A binder that lies against a β-sheet has an awkward chemical problem to solve. The backbone of the strands is largely occupied with its own hydrogen bonds, so recognition falls to the side chains, and at this site those were a mixture of aromatic, aliphatic and charged groups. The target was a SnoaL-like domain-containing protein from Sorangium cellulosum, and the binder was a helical miniprotein of 76 residues. All structures and binding effects described here are model predictions, and experiments might show something different.

Target sequence: MHKRSVDMVRKLGEAWNKHDLDTVYGLLHEDYREHWNGKLAKQGRDATRAADQAIYDAVPDYRREVDQLFGEGESAASLWRFLGTGPAGAFEVPLACFYKVRDGLIVECWIHADSGDLARALGTSTHEKAP

Starting binder: SEEAEELADGAAFASTLAKRRHPFSREDRKAILEFLVEHVDNPDGLVEVVRARARNEDDRVILEELEEAVREAKRR

Predicted starting complex, target first:
């Protein structure tokens, strides 16, 4: 069974790697919610776009590599690596993400990653940073 | 077949999780494996494919965690 949710997640990753926020924004539902390590971190497409632009400004070689995808119906899961060069040098931070699709758009995402690794990668405080 | 592809995909996900499990907590792995169990039509078949592919201690840890997720799903 071909999974529409898996295809959407793959497109999201490709757009991320081109730094194409118009395409990324177009894949997200207007009510999009993003959770990091069990905590709501971003609400709404516009807030997400601004945060992503800040990451691209700080890490011009930012990219995500997909290690695995799995999905059924309107749900998907992924194992990614977040990659780039930050203030402390090159970084590689594994992520696990879950996605919910509604009305043909990604409406919710739950991300699990080591917040210390993320802060070190981006050169920020963990309590002041959400990617 | 469609079922065989689903089981192969799920097993590949579990194998990848075993290789990259270091930064994930047991709680994170549990959530991931529960997702797999909830979205596979044949969870017992998934366990069997993962068991057949297990080669090292990391694989065996993930297998045990998957088996627990299946047992928990059956108790519901």
């Amino acid at each position: 069974m071909h999974k529409r949710s898996v295809d959407m997640v793959r497109k999201l990753g490709e757009a991320w790697n081109k730094h194409d926020l118009d395409t990324v924004y177009g894949l997200l539902h207007e009510d999009y919610r993003e959770h990091w390590n069990g905590k709501l971190a971003k609400q709404g497409r516009d807030a997400t776009r601004a945060a992503d632009q800040a990451i691209y400004d700080a890490v011009p070689d930012y990219r995500r590599e997909v290690d695995q995808l799995f999905g059924e119906g309107e749900s998907a899961a992924s194992l990614w690596r977040f990659l780039g060069t930050g203030p402390a040098g090159a970084f590689e931070v594994p992520l696990a993400c879950f996605y919910k699709v509604r009305d043909g758009l990604i409406v919710e995402c739950w991300i699990h990653a080591d917040s210390g690794d993320l802060a070190r990668a981006l050169g920020t405080s963990t309590h002041e940073k959400a990617p | 077949s469609e079922e065989a592809e689903e089981l192969a995909d799920g097993a590949a996900f579990a194998s990848t999780l075993a290789k990259r499990r270091h930064p994930f907590s047991r709680e994170d792995r549990k959530a991931i494996l529960e997702f797999l169990v909830e979205h596979v039509d044949n969870p017992d078949g998934l366990v069997e494919v993962v068991r057949a592919r297990a080669r090292n201690e990391d694989d065996r840890v993930i297998l045990e965690e998957l088996e627990e997720a299946v047992r928990e799903a059956k108790r519901r």

The starting design set two helices across the sheet. From helix 1, binder E6 and D9 lay against target F70, while binder F13 rested on target Q68, L69, F70, A77, S78 and L79. Farther along, binder T16 met target Q68 and L79, and binder R20 formed a salt bridge with target D67. The binder's connecting loop brought P23 and F24 to the target strand running from P94 to A96. Helix 2 then ran back, with binder D28 at target H112, binder A31, I32 and F35 around target F98, and binder H39 beside target E72.

The first candidate carried F13W, and the model judged it less likely to bind than the start. The phenylalanine had spanned two neighbouring target strands, whereas the tryptophan variant could not be placed on the target with confidence. The larger indole may not have fitted between helix and sheet, though there were no reliable new contacts to confirm that.

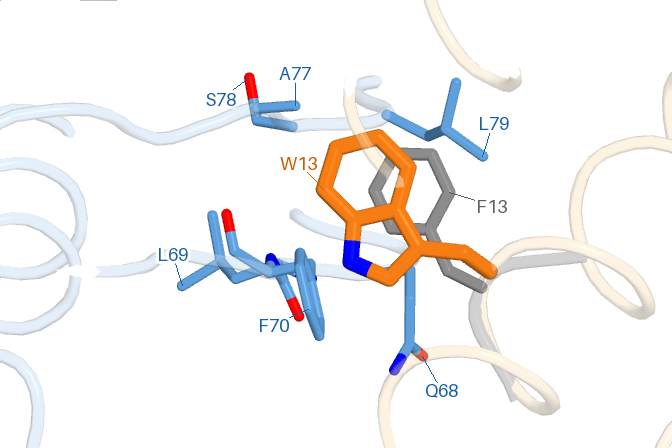
F13W laid onto the earlier design's pose, with the old side chain in gray, the new one in orange, and target Q68, L69, F70, A77, S78 and L79 in blue. Throughout, dashed lines are the polar contacts of just the one model drawn; the discussion ignores those that don't recur across predictions.

With F13K, predicted binding became far less likely than for the start. Again no dependable arrangement of the two proteins emerged. Lysine would have brought a charge in place of a ring that covered target F70, A77 and L79, and stripping water from an ammonium group in such surroundings is usually expensive.

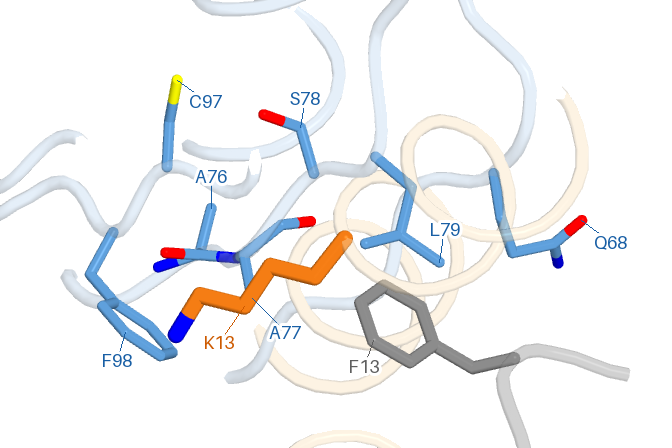
F13K superimposed on the earlier design's pose, among target Q68, A76, A77, S78, L79, C97 and F98.

G10A made the binder more likely to bind, by the model, and this candidate became the best design so far. Glycine in helix 1 had only grazed target F70, but the alanine methyl group packed against it. Alanine also favors a helix more than glycine does, so the gain could have come from better packing, a steadier helix, or both.

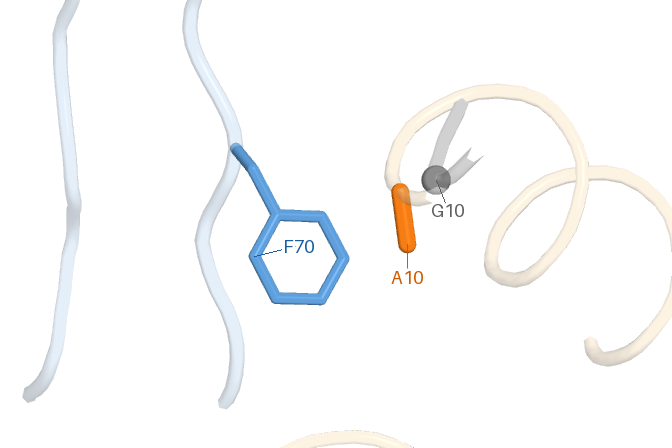
G10A beside target F70.

V40K, added on top of G10A, lowered the modelled likelihood of binding and was not kept. The valine, in the loop after helix 2, had leaned on target F70, whereas the lysine lay against target E72 and formed a salt bridge with it. The rest of the interface shifted too. Binder F13, I32 and F35 picked up target F98, H112 and W110, respectively, while binder E6 lost target F70, binder F13 lost target L69, and binder D28 lost its hydrogen bond to target H112. Apparently the new ion pair did not repay the packing and hydrogen bonding given up.

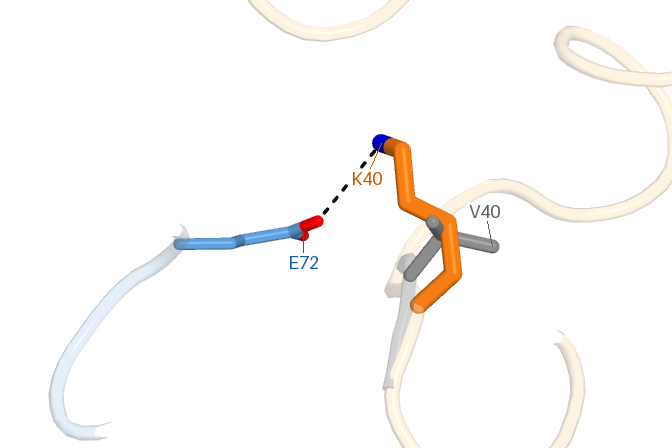
V40K with target E72, the old binder laid onto the new pose.

The swap A10L gave a candidate that the model found far less likely to bind than the best design so far. Alanine had sat directly against target F70, and with leucine there was no trustworthy placement of the binder. The likely reading was that a space suited to a methyl group could not take a branched side chain.

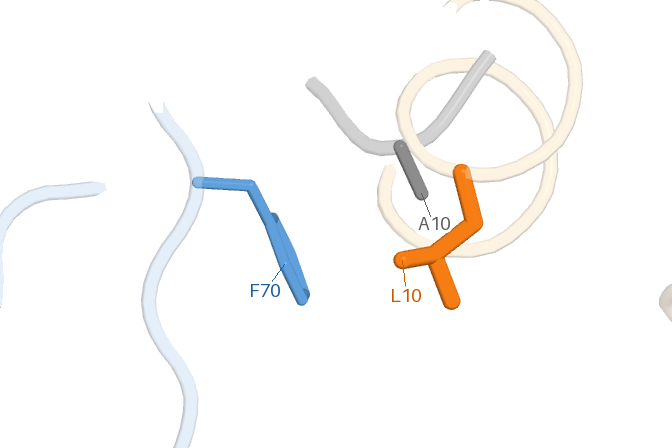
A10L next to target F70.

A18R came out less likely to bind in the prediction, and alanine stayed. Neither residue at this helix 1 position made a persistent contact with the target, so the contacts did not explain the result.

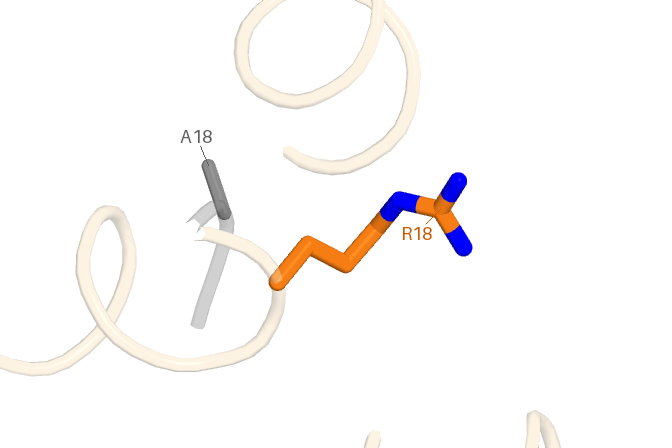
A18R, with no target residue near enough to be drawn.

By the model, F13I was less likely to bind than the best design so far. Isoleucine still reached target Q68, L69, F70, A77 and L79, but it no longer touched target S78, and binder A31 came away from target F98. A sizeable aliphatic group could thus occupy much of the same patch, although it seemed to match the surface less well than a flat ring. Its β-branching, which is less comfortable in a helix, may have added to the cost.

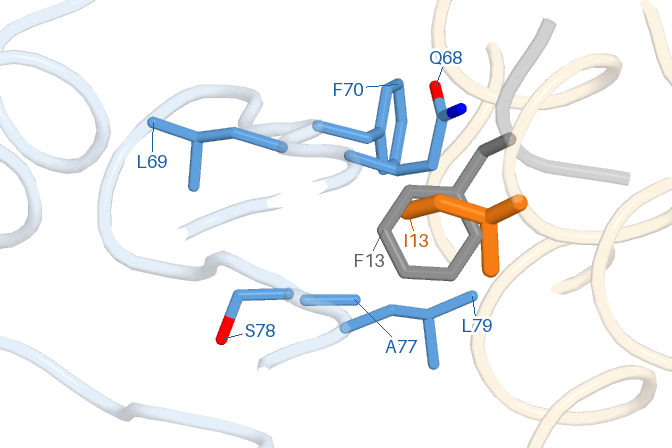
F13I against target Q68, L69, F70, A77, S78 and L79.

A10W left the binder far less likely to bind, according to the model. The packing of alanine on target F70 gave way to a complex whose geometry was uncertain. An indole can stack well on a phenylalanine, but it needs room to do so, and helix 1 probably ran too close to the sheet here.

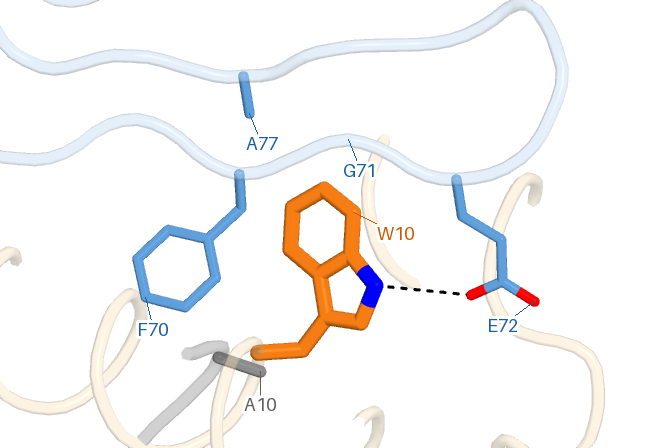
A10W with target F70, G71, E72 and A77.

For F13Q, the computed chance of binding fell far below that of the best design so far. The model could not settle on how this variant met the target. Glutamine is uncharged, but its amide needs hydrogen-bond partners, which the side chains of target F70, A77 and L79 could not supply. Taken with the lysine result, this suggested that the patch disfavored polar groups even without a formal charge.

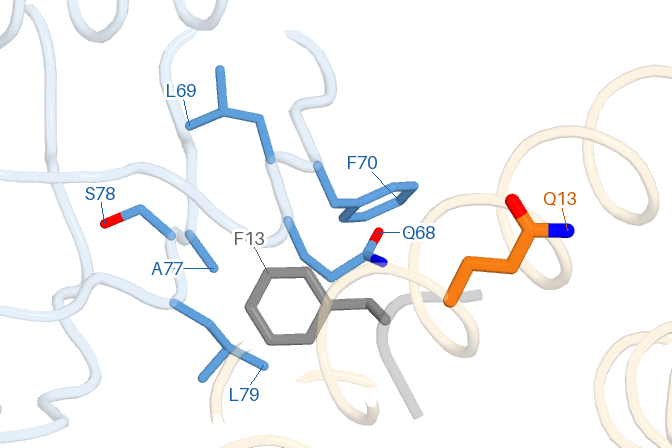
F13Q laid onto the earlier design's pose, with target Q68, L69, F70, A77, S78 and L79.

D28Q left the predicted likelihood of binding about where it was, and was not carried forward. The aspartate in helix 2 had both touched target H112 and hydrogen-bonded to it. Glutamine stayed against the histidine but made its hydrogen bond to target N37. Elsewhere, binder H39 gained contact with target E72, and binder L17 lost contact with target L79. These exchanges appeared to balance, which hinted that the original hydrogen bond was dispensable.

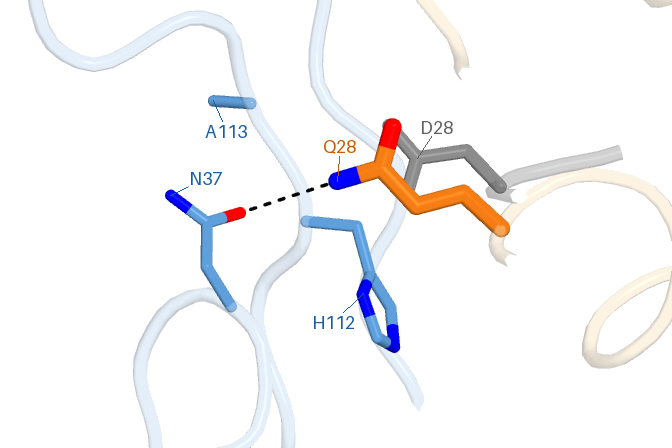
D28Q near target N37, H112 and A113.

The candidate with A10K was far less likely to bind, by the model. Where alanine had nestled against target F70, lysine yielded no reliable bound arrangement. Its flexibility evidently did not help, and since leucine and tryptophan had fared similarly, size was a simpler common explanation than charge.

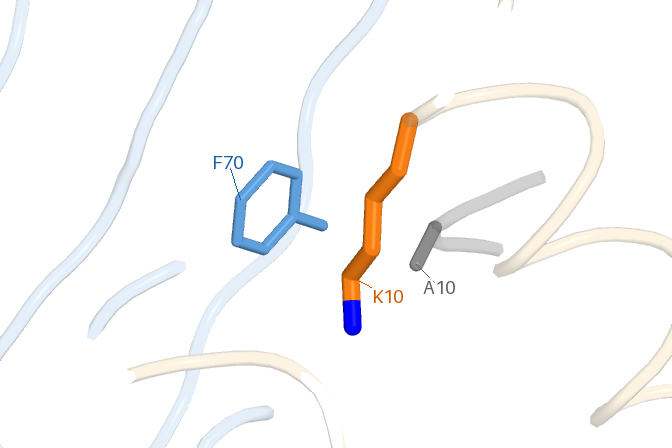
A10K alongside target F70.

I32L raised the modelled likelihood of binding, and G10A/I32L became the best design so far. In the middle of helix 2, leucine lay on target A96 and F98 just as isoleucine had, while a hydrogen bond from binder H39 to target S75 disappeared. The contacts alone therefore did not account for the gain. Moving the branch point one carbon away from the backbone may have suited the helix better, or let the same nonpolar volume fit the sheet more closely.

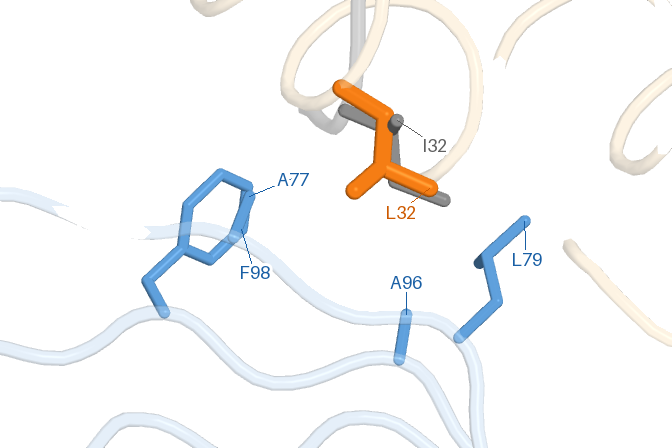
I32L among target A77, L79, A96 and F98.

On that background, D28V was more likely to bind in the model's estimate, making G10A/D28V/I32L the best design so far. Valine gave up the aspartate's hydrogen bond to target H112 but remained packed against that residue. A carboxylate pays heavily for losing water at an interface, and a compact nonpolar group may have covered the histidine more cheaply. That would also fit the unchanged outcome with glutamine, which had removed the charge but remained polar.

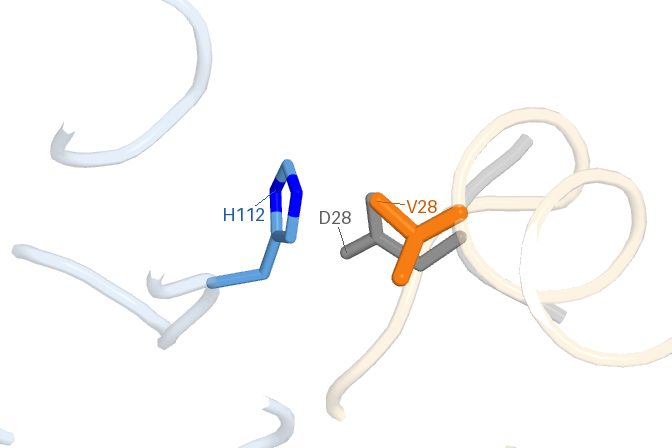
D28V beside target H112.

A10L was then tried in this new background, where the model rated it far less likely to bind. As before, replacing the methyl group that touched target F70 left the binder without a well-defined position. The swaps in helix 2 had apparently created no extra room under helix 1.

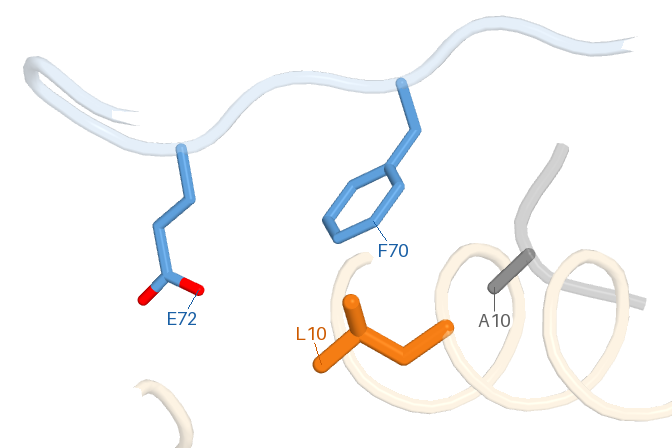
A10L with target F70 and E72.

With E6Q, the binder was predicted to be about as likely to bind as the best design so far, and glutamate was retained. Both side chains, near the start of helix 1, rested on target F70. They share the same pair of methylene groups and nearly the same shape, so the contact probably depended little on the charge at the tip.

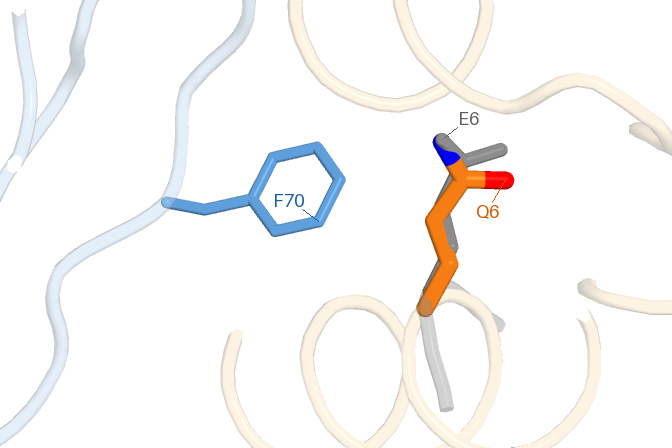
E6Q next to target F70.

H39K made no appreciable difference to the computed likelihood of binding, so histidine stayed. Near the end of helix 2, either residue lay against target E72. Lysine might have been expected to pair with that glutamate, but no salt bridge appeared, and merely placing opposite charges near each other brought no evident benefit.

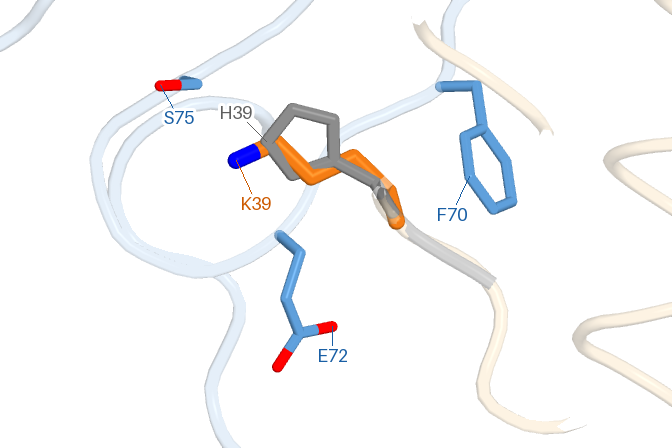
H39K near target F70, E72 and S75.

The model found A31N neither more nor less likely to bind to any clear degree, and the swap was not adopted. Alanine in helix 2 had packed against target F98, whereas asparagine only brushed it. This contact seemed to be a minor one, perhaps because binder L32 and F35 also covered that residue.

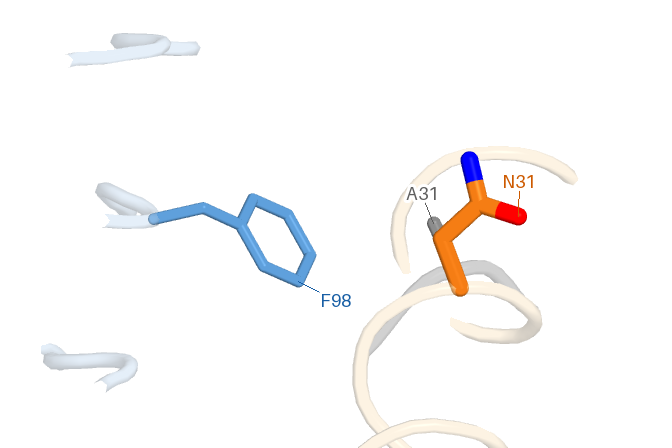
A31N beside target F98.

F13V made binding far less likely in the prediction. In the best design so far, the phenylalanine touched target Q68, F70, A77, S78 and L79, and of these valine retained only Q68. Binder E6 also ended up near target E72, bringing negative charges together. Valine was presumably too short to reach across both strands, so being hydrophobic was not sufficient here.

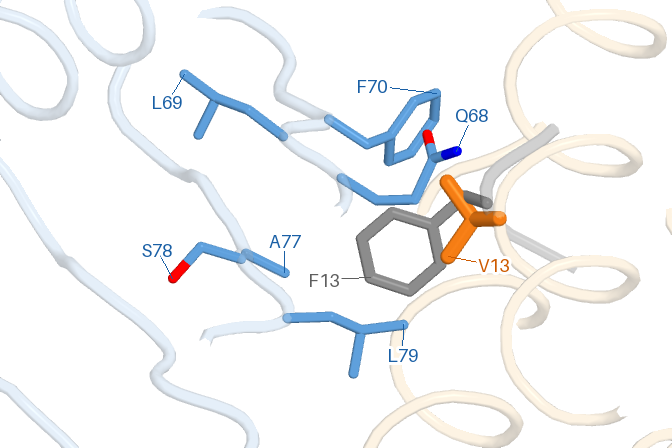
F13V with target Q68, L69, F70, A77, S78 and L79.

The candidate carrying F13G was, by the model, far less likely to bind than the best design so far. Glycine made only glancing contact with target Q68, F70 and L79, and binder E6, D9 and A10 all lost their packing on target F70. That spreading loss suggested that the phenyl ring had helped to seat the whole early part of helix 1, although glycine could also have loosened the helix itself.

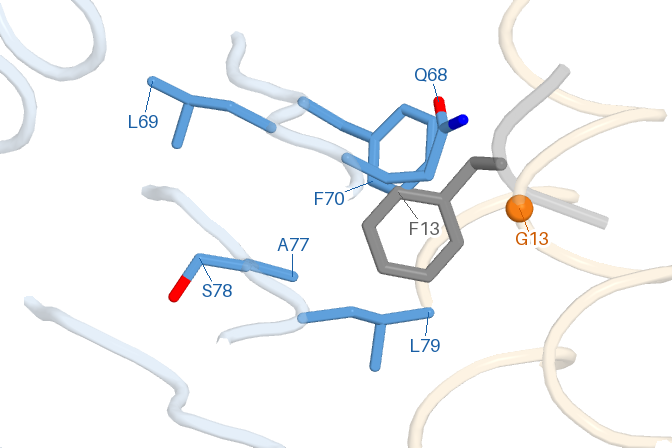
F13G with target Q68, L69, F70, A77, S78 and L79.

The best design overall was G10A/D28V/I32L. The model judged it far more likely to bind than the start and was confident of its interface.

Final binder: SEEAEELADAAAFASTLAKRRHPFSREVRKALLEFLVEHVDNPDGLVEVVRARARNEDDRVILEELEEAVREAKRR

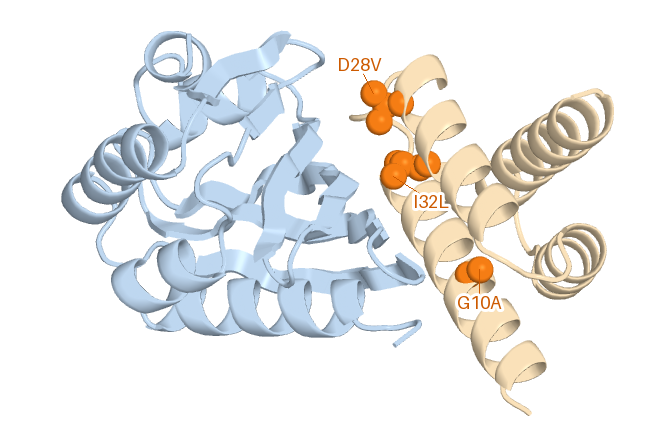
The whole final complex, with the target in pale blue, the binder in pale orange, and the side chains that differ from the start as orange spheres.

What the predictions favored against this target was closely fitted, nonpolar packing across the sheet. On helix 1, binder position 13 was best served by phenylalanine, spanning target Q68, F70 and A77 to L79. Isoleucine and tryptophan were poorer there, and small or polar residues were far poorer. Binder position 10 called for alanine against target F70, since glycine fell short and every larger side chain tried was strongly disfavored. On helix 2, the model preferred leucine at position 32, over target A96 and F98, and valine at position 28, against target H112. In the following loop, binder V40 on target F70 did better than a salt-bridging lysine.

The final interface also included binder F24 on target P94 to A96, binder F35 reaching from target F70 to F98, and binder L17 and L36 on target L79 and F70, respectively. Binder T16 hydrogen-bonded to target Q68, and binder R20 paired with target D67. None of these was varied, so their importance could only be inferred from the structure. Binder positions 6, 31 and 39 tolerated the polar swaps tried, whereas arginine at position 18 was disfavored despite making no lasting contact. In all, the predictions favored keeping a phenyl ring at 13, a methyl group at 10 and well-fitted aliphatic side chains at 28, 32 and 40, while avoiding bulk at 10, polarity at 13, and the trade of packing on target F70 for an ion pair with target E72.